# Substitutions in a Nanobody Against a Sigma-70 Region 2 Domain

Target, the RNA polymerase sigma-70 region 2 domain-containing protein from Sphingobacteriia: MKEFEKYTDGEVIQKVVKGETKLFEIIIRRYNPFLYKIGRSYNYKHEDTQDLMQDTFIDVFIGLPKFENRSTLKTWIIKIMLNNCYKMQQKWSAKV

Starting nanobody, the first template (both chains numbered sequentially as shown, not by an antibody scheme): EVQLVESGGGLVQAGGSLRLSCVASGITVEDHVLAWYRQPPGNERDWVATIIDDDLLYADSVKGRFTVSRDNAKNTLYLQMNSLEPEDTATYYCWDFNAYIWGQGTLVTVSS

Backbone model:
């Protein structure tokens, strides 16, 4: 709890990009509840929502060195999650 | 602090058009991810359209008929609805993914 409050998103980004990659867990803990709610707002099941969240955090981790701070980290992560939700919805529509 | 106020709903004949507005306060629409949802009578709230940067995303059921846009100077999100069908009847909501806030909704009724 207090360790989460110790670092801003900006501080965590800097440390993770410089090699303290275990600190990425802070980002996961901060944004899990938001991402879960996003997946549920698309009426995805619990398991599919969890898969989308995992994919989203992988994408965020990979993209973090290129994050340009044009938006907040929260906004950027939300955009990635929404794109993943949309892609899954398109796959389902193509099957029907 | 954060408020989303939808307007523009009403009764319209099938084939008609309406434009919905979502005026935001307490946030800047260009800095947040906003979306349109709708809730048909007796049904769940369904996603309709989202604007992400320059990308416009639509549910398949409204693609080609609805257009989402925003006016940053007016801090407003729009939904232009054309070729309306009775199944488009719903309460339409503006949603802010960042603030986790819904608007009050505006009712659209499409009669045959």
């Amino acid at each position: 709890m207090k360790e989460f409050e110790k670092y801003t998103d900006g501080e965590v980004i800097q440390k993770v990009v410089k090699g303290e990659t275990k600190l990425f867990e802070i980002i996961i803990r901060r944004y899990n509840p938001f991402l879960y709610k996003i997946g549920r707002s698309y009426n995805y099941k619990h398991e599919d929502t969890q898969d989308l969240m995992q994919d989203t955090f992988i994408d965020v981790f990979i993209g973090l060195p290129k994050f340009e701070n044009r938006s907040t980290l929260k906004t950027w992560i939300i955009k990635i999650m929404l794109n993943n939700c949309y892609k899954m919805q398109q796959k389902w529509s193509a099957k029907v | 602090e954060v408020q989303l106020v939808e307007s523009g709903g009403g009764l319209v004949q099938a084939g008609g058009s309406l434009r919905l507005s979502c005026v935001a306060s307490g946030i800047t629409v260009e800095d947040h991810v906003l979306a349109w949802y709708r809730q048909p009578p007796g049904n769940e709230r369904d996603w309709v359209a989202t604007i992400i940067d320059d990308d416009l995303l639509y549910a398949d059921s409204v693609k080609g008929r609805f257009t989402v846009s925003r006016d940053n100077a007016k801090n407003t999100l729009y939904l232009q609805m054309n070729s309306l069908e009775p199944e488009d009847t719903a309460t339409y909501y503006c949603w802010d993914f960042n603030a986790y806030i819904w608007g009050q909704g505006t009712l659209v009724t499409v009669s045959s």

Structures and binding effects alike were computed, the latter from a model's in silico scoring of each interface; nothing was measured.

## CDR1, CDR2 and the CDR3 loop

The first mutant combined D31R + V33L in CDR1 with Y58R in CDR2. It scored below the template, which was kept. In the template, the backbone of D31 hydrogen-bonded to target T75, V33 packed against target I78, K79 and L82, and Y58 only grazed target Y86. The mutant gave no placement reliable enough to read new contacts from. One possible factor is that leucine, longer than valine, fitted poorly at position 33, but the three substitutions were not separated.

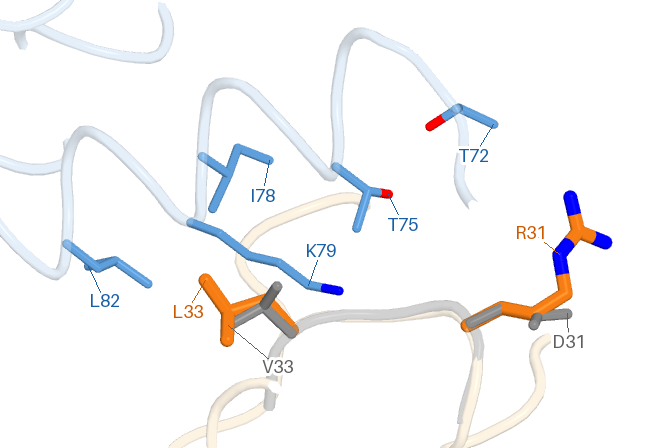
V33L and D31R near target residues T72, T75, I78, K79 and L82, with the old side chains gray, the new ones orange and the target's blue, the mutant being laid onto the template's pose. These views use one predicted model apiece and draw its polar contacts as dashes; the text counts only contacts that most of the models share.

The next mutant carried I52Y in CDR2 and F97W + Y100D in CDR3. It too ranked worse than the template, and none of its substitutions was carried forward. Before the change, I52 packed on target K79 and L82, F97 sat against target I38, I78 and L82, and Y100 lay on target K37. The model did not settle on a trustworthy pose for the mutant. The added bulk at positions 52 and 97 may have been hard to accommodate; the individual effects remain unknown.

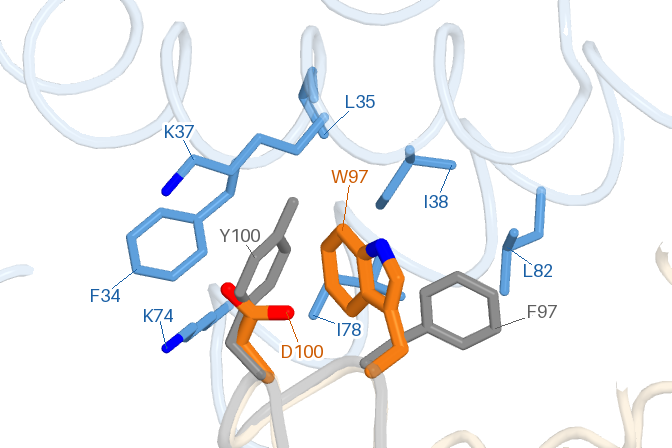
F97W and Y100D near target residues F34, L35, K37, I38, K74, I78 and L82, with the mutant laid onto the template's pose.

Y100L was then tested alone in CDR3. This mutant ranked far better and became the new template. Y100 had packed on target K37 only, whereas L100 packed on both F34 and K37 of the target. Elsewhere, the backbone of binder R45 gained a hydrogen bond to target N43. Leucine's wholly nonpolar side chain probably suited the added contact with the aromatic ring of F34.

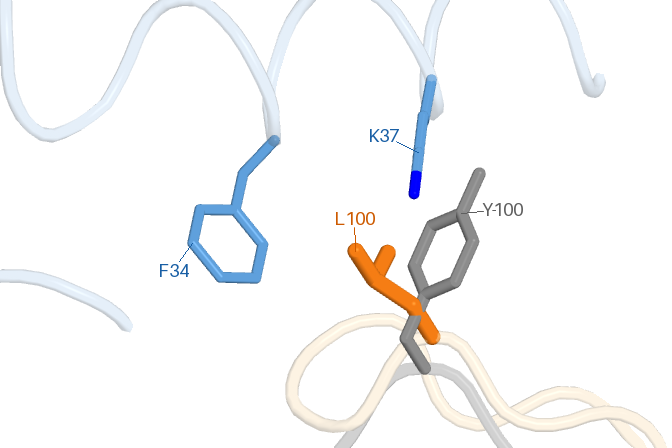
Y100L beside target residues F34 and K37.

F97W, also in CDR3, was the only substitution in the following mutant. It scored below the template, so F97 was retained. W97 kept the contacts with target I38, I78 and L82 and added S41 and Y42. In exchange, binder Y37 lost both its packing on target S41 and its hydrogen bond to that residue, and the R45 backbone lost its bond to target N43. The larger tryptophan probably gained its extra contacts at the expense of these neighbors.

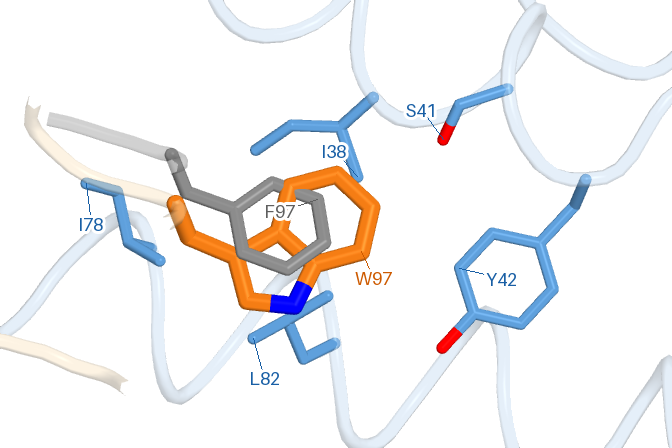
F97W beside target residues I38, S41, Y42, I78 and L82.

## CDR1 and CDR2 around K79

I52T + D53N changed two adjacent CDR2 residues. The mutant ranked far worse, and the template stood. I52 had packed on target K79 and L82, while D53 had packed on K79 and formed a salt bridge with it. No dependable pose was obtained for the pair of replacements. Asparagine is neutral and cannot form that salt bridge, a likely contributor to the predicted loss, although I52T may have mattered as well.

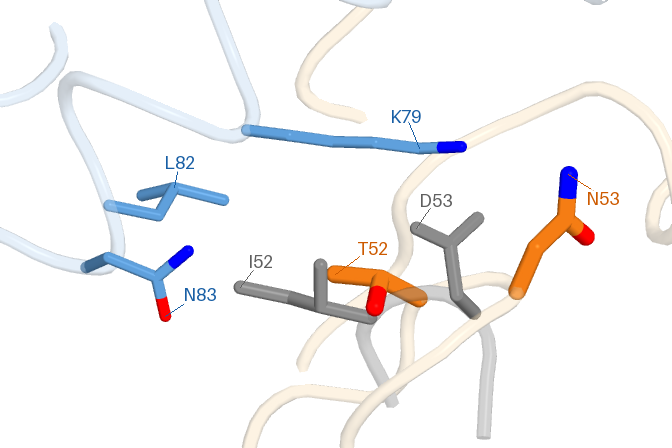
I52T and D53N near target residues K79, L82 and N83, with the mutant laid onto the template's pose.

V33D in CDR1 was combined with L57M + Y58V in CDR2. Together they were expected to hurt binding badly, and the template was not updated. V33 had packed on target I78, K79 and L82; L57 had packed on target Y86; and Y58 had made only marginal contact with target Y86 and Q90. The mutant's own contacts could not be assigned with confidence. Aspartate's charge was probably a poor match for the nonpolar I78 and L82, despite the nearby lysine, but the shares of the three substitutions are unresolved.

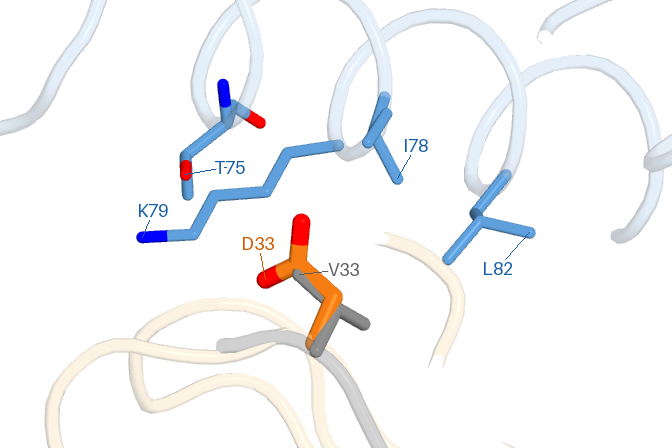
V33D near target residues T75, I78, K79 and L82, with the mutant laid onto the template's pose.

## The CDR3 aromatic and its neighbors

F97Y + A99D altered two CDR3 positions. The mutant scored above the template and replaced it. Y97 packed on the same target residues as F97 had, namely I38, I78 and L82. Position 99 had no steady target contact either before or after the change, and binder D60 lost a hydrogen bond to target Q90. The listed contacts therefore do not explain the improvement, nor do they show which substitution produced it.

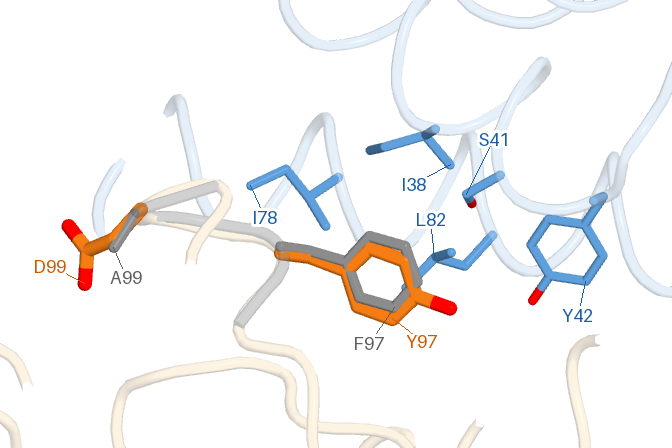
F97Y and A99D near target residues I38, S41, Y42, I78 and L82.

V33R in CDR1 was joined by D53A + L57V in CDR2. This mutant fell far below the template, which remained in use. The template had V33 against target I78, K79 and L82, D53 in a salt bridge with target K79, and L57 against target Y86. All three replacements lacked a reliable predicted placement. The charge pattern offers a plausible reason: arginine put a positive charge near K79 while alanine removed the negative one that had paired with it.

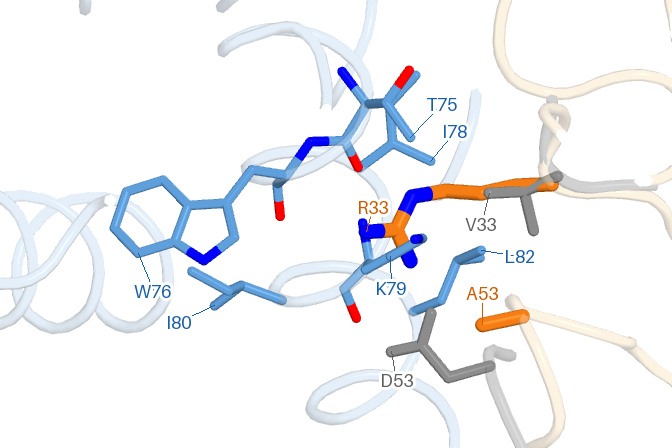
V33R and D53A near target residues T75, W76, I78, K79, I80 and L82, with the mutant laid onto the template's pose.

I52P was tested by itself in CDR2. The mutant ranked worse, so isoleucine stayed in the template. I52 had packed on target K79 and L82, and P52 retained only the K79 contact. Proline's more compact side chain probably could not cover both residues.

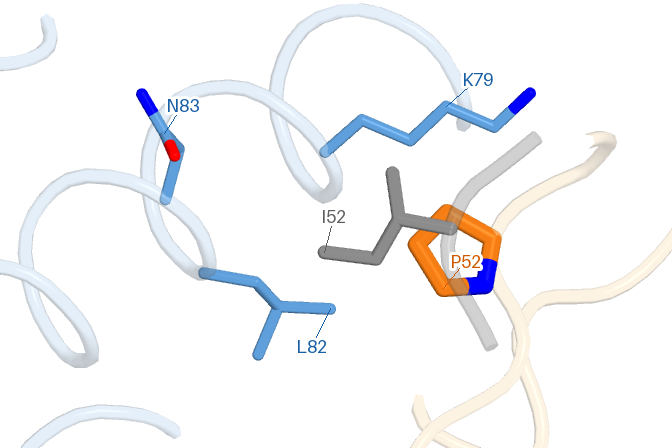
I52P beside target residues K79, L82 and N83.

L57D in CDR2 was paired with Y97H in CDR3. The combination ranked far worse and was not adopted. L57 had packed on target Y86, and Y97 on target I38, I78 and L82. Neither new side chain could be positioned with confidence. Both replacements were more polar than suited these largely nonpolar contacts, which may account for the drop, but the pair does not show which one weighed more.

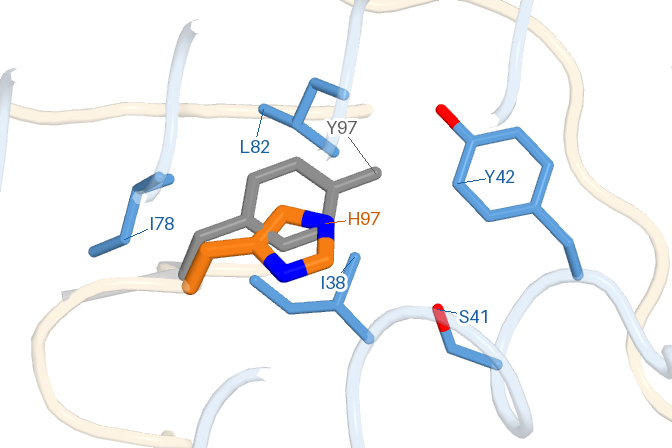
Y97H near target residues I38, S41, Y42, I78 and L82, with the mutant laid onto the template's pose.

## Contacts with K37 and K79

L100D was the sole substitution in the next CDR3 mutant. It scored about level with the template, and L100 was kept. L100 had packed on target F34 and K37. D100 gave up F34 but still packed on K37 and formed a salt bridge with it, while binder W95 gained packing on target K37 and S41. Opposite charges at the lysine probably offset the lost nonpolar contact with F34.

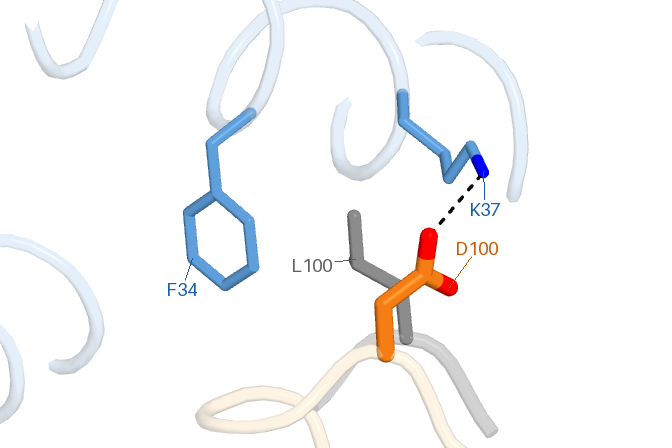
L100D beside target residues F34 and K37.

D53Q in CDR2 and L100I in CDR3 were introduced together. The mutant ranked far worse, leaving the template as it was. I100 still packed on target F34 and K37, as L100 had. D53 had packed on and salt-bridged target K79; the side chain of Q53 instead hydrogen-bonded to the backbone of target R70. Binder D55 picked up a salt bridge with K79, but V33 lost its packing on target K79 and L82, and Y37 lost its packing on target S41. The neutral glutamine could not replace D53's charge pairing, a probable part of the loss, though the mutant does not isolate it.

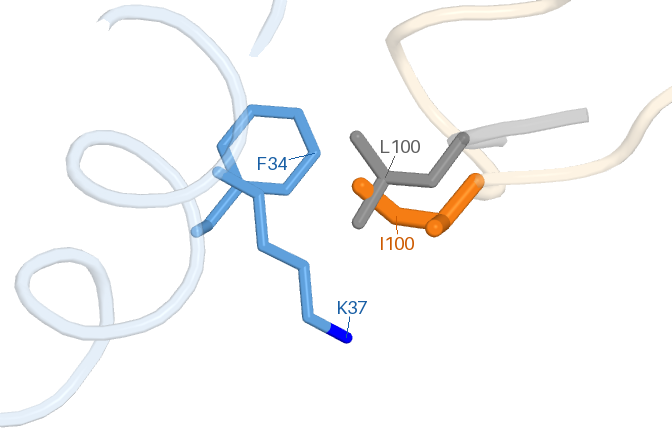
L100I beside target residues F34 and K37.

D53S in CDR2 was combined with Y97G + N98S in CDR3. The triple mutant was expected to hurt binding severely, and the template persisted. It had relied on D53 for the salt bridge with target K79 and on Y97 for packing against target I38, I78 and L82. N98 had contributed a backbone hydrogen bond to target K74, a hydrogen bond to target T75 and packing on I78. No confident arrangement replaced these contacts. Glycine has no side chain with which to fill the space left by tyrosine, one likely reason among several possible ones.

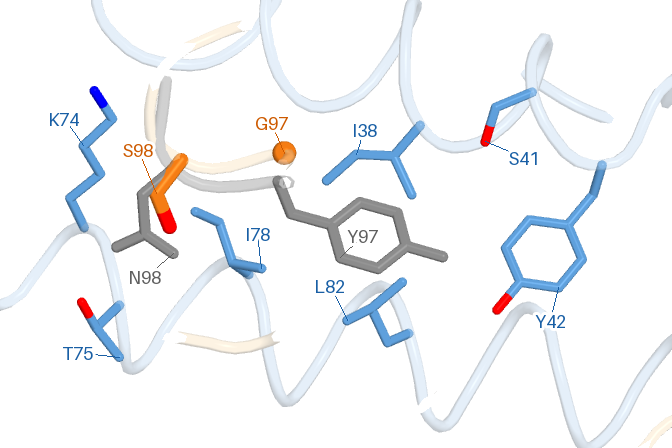
Y97G and N98S near target residues I38, S41, Y42, K74, T75, I78 and L82, with the mutant laid onto the template's pose.

V33Q in CDR1 accompanied L100Y in CDR3, the latter restoring the starting residue. This mutant scored far below the template and was set aside. V33 had packed on target I78, K79 and L82, and L100 on target F34 and K37. The predicted position of neither replacement was firm enough to interpret. Glutamine's polar side chain was probably ill suited to I78 and L82, but L100Y changed at the same time.

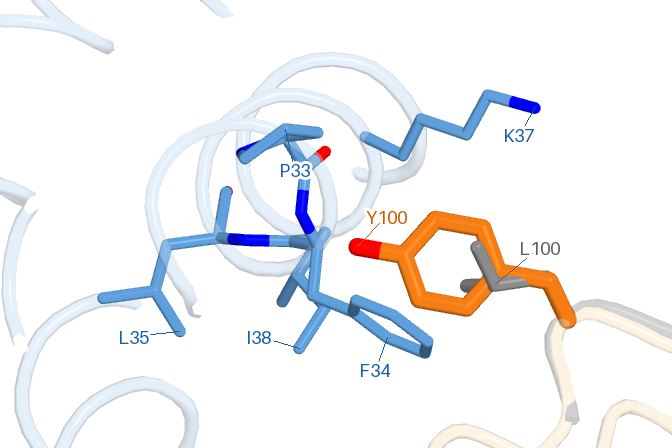
L100Y near target residues P33, F34, L35, K37 and I38, with the mutant laid onto the template's pose.

## Y86, N83 and the hydrophobic patch

D54G + L57Q in CDR2 were combined with Y97F in CDR3. The mutant ranked better than the template and took its place. Position 54 had no steady target contact with either residue, and F97 packed on the same target I38, I78 and L82 as Y97 had. L57 had packed on target Y86; Q57 kept that packing and added a hydrogen bond to target N83. This polar contact, unavailable to leucine's side chain, may have helped, but the three substitutions were not tested apart.

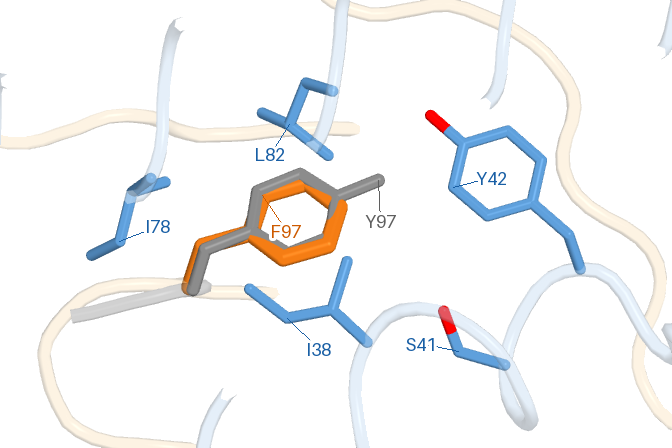
Y97F beside target residues I38, S41, Y42, I78 and L82.

Q57V in CDR2 was then combined with F97V in CDR3. The pair ranked worse, and the template was retained. V57 still packed on target Y86 but lost the hydrogen bond to target N83. V97 held on to target I38 and I78 but no longer reached L82. Binder W95 gained packing on target I38 and S41, while V33 lost its contact with target K79. Valine is smaller than phenylalanine and lacks its ring, which probably explains the reduced packing at position 97.

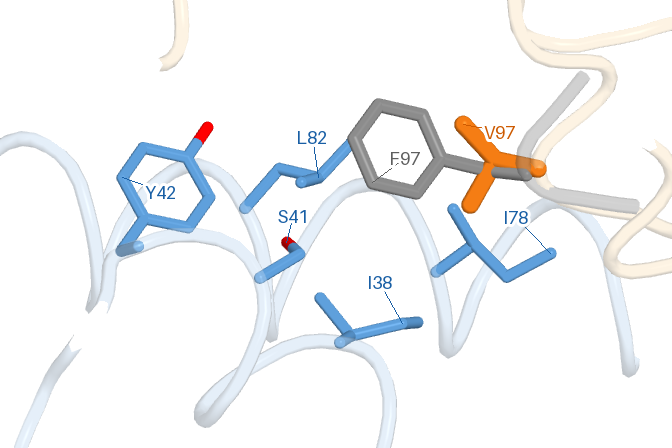
F97V beside target residues I38, S41, Y42, I78 and L82.

V33I in CDR1, Q57L in CDR2 and L100D in CDR3 formed another triple mutant. It ranked far worse, so the template was unchanged. The whole pose shifted. V33 had packed on target I78, K79 and L82, but I33 made only faint contact with target K74 and I78. Q57 had bonded to target N83 and packed on Y86; L57 packed on K79 instead. D100 packed on target K37 but lost the F34 contact that L100 had made, and no salt bridge was predicted. Binder R45 formed new hydrogen bonds to target N43 and, through its backbone, Q89, but its backbone bond to N43 disappeared, as did binder D46's hydrogen bond to N43. I52 lost target L82, while T50 gained it. With so much movement, no single substitution can be held responsible.

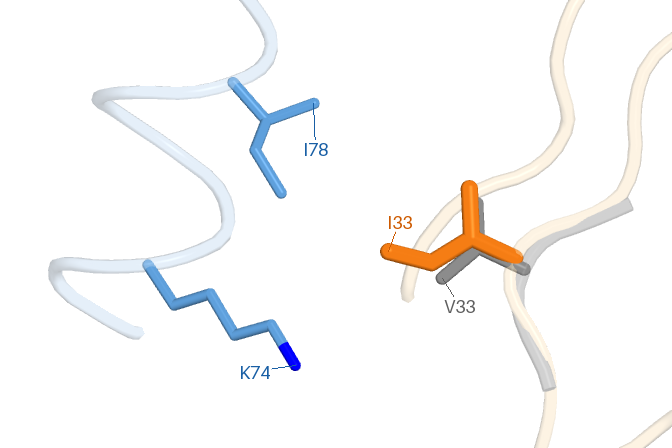
V33I near target residues K74 and I78, with the old binder laid onto the new pose.

## The final design

The last template, carrying D54G + L57Q + A99D + Y100L relative to the start, was the best design overall. It ranked far better than the starting nanobody, and its predicted interface was confident.

Final nanobody: EVQLVESGGGLVQAGGSLRLSCVASGITVEDHVLAWYRQPPGNERDWVATIIDGDLQYADSVKGRFTVSRDNAKNTLYLQMNSLEPEDTATYYCWDFNDLIWGQGTLVTVSS

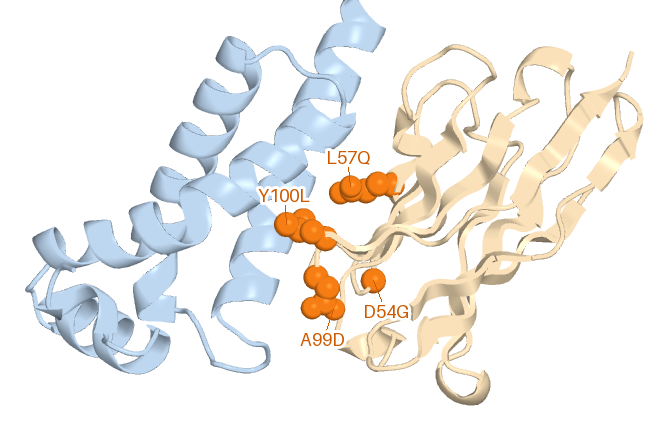
The whole final complex, with the target pale blue, the binder pale orange and the side chains that differ from the start shown as orange spheres.

## What this target favors in a binder

The predictions favored a nonpolar center flanked by matched polar contacts. At position 97, an aromatic of moderate size, phenylalanine or tyrosine, packed on target I38, I78 and L82. Tryptophan alone ranked worse, and histidine, glycine and valine appeared only in mutants that lost ground. The choice between phenylalanine and tyrosine is unresolved.

Position 100 favored leucine over tyrosine, with contacts to target F34 and K37. Aspartate scored about the same when tested alone, so a negative charge facing K37 was also tolerated in that setting.

Valine at 33 and isoleucine at 52 suited the target surface around I78, K79 and L82. Every replacement of V33 came in a mutant that ranked lower, but always with other substitutions; at 52, proline alone was unfavorable. Aspartate at 53 is best kept for its salt bridge with K79: neutral replacements all coincided with large losses, though none was isolated.

At position 57, glutamine could both pack on target Y86 and hydrogen-bond to N83, but its benefit is likewise unisolated. N98 is worth keeping for its contacts with target K74, T75 and I78, with the caution that it was changed only once, in company. The gains that accompanied A99D and D54G have no explanation in direct contacts. Overall, the predictions advise against oversized side chains at 97, polar or charged ones at 33, and the loss of negative charge at 53.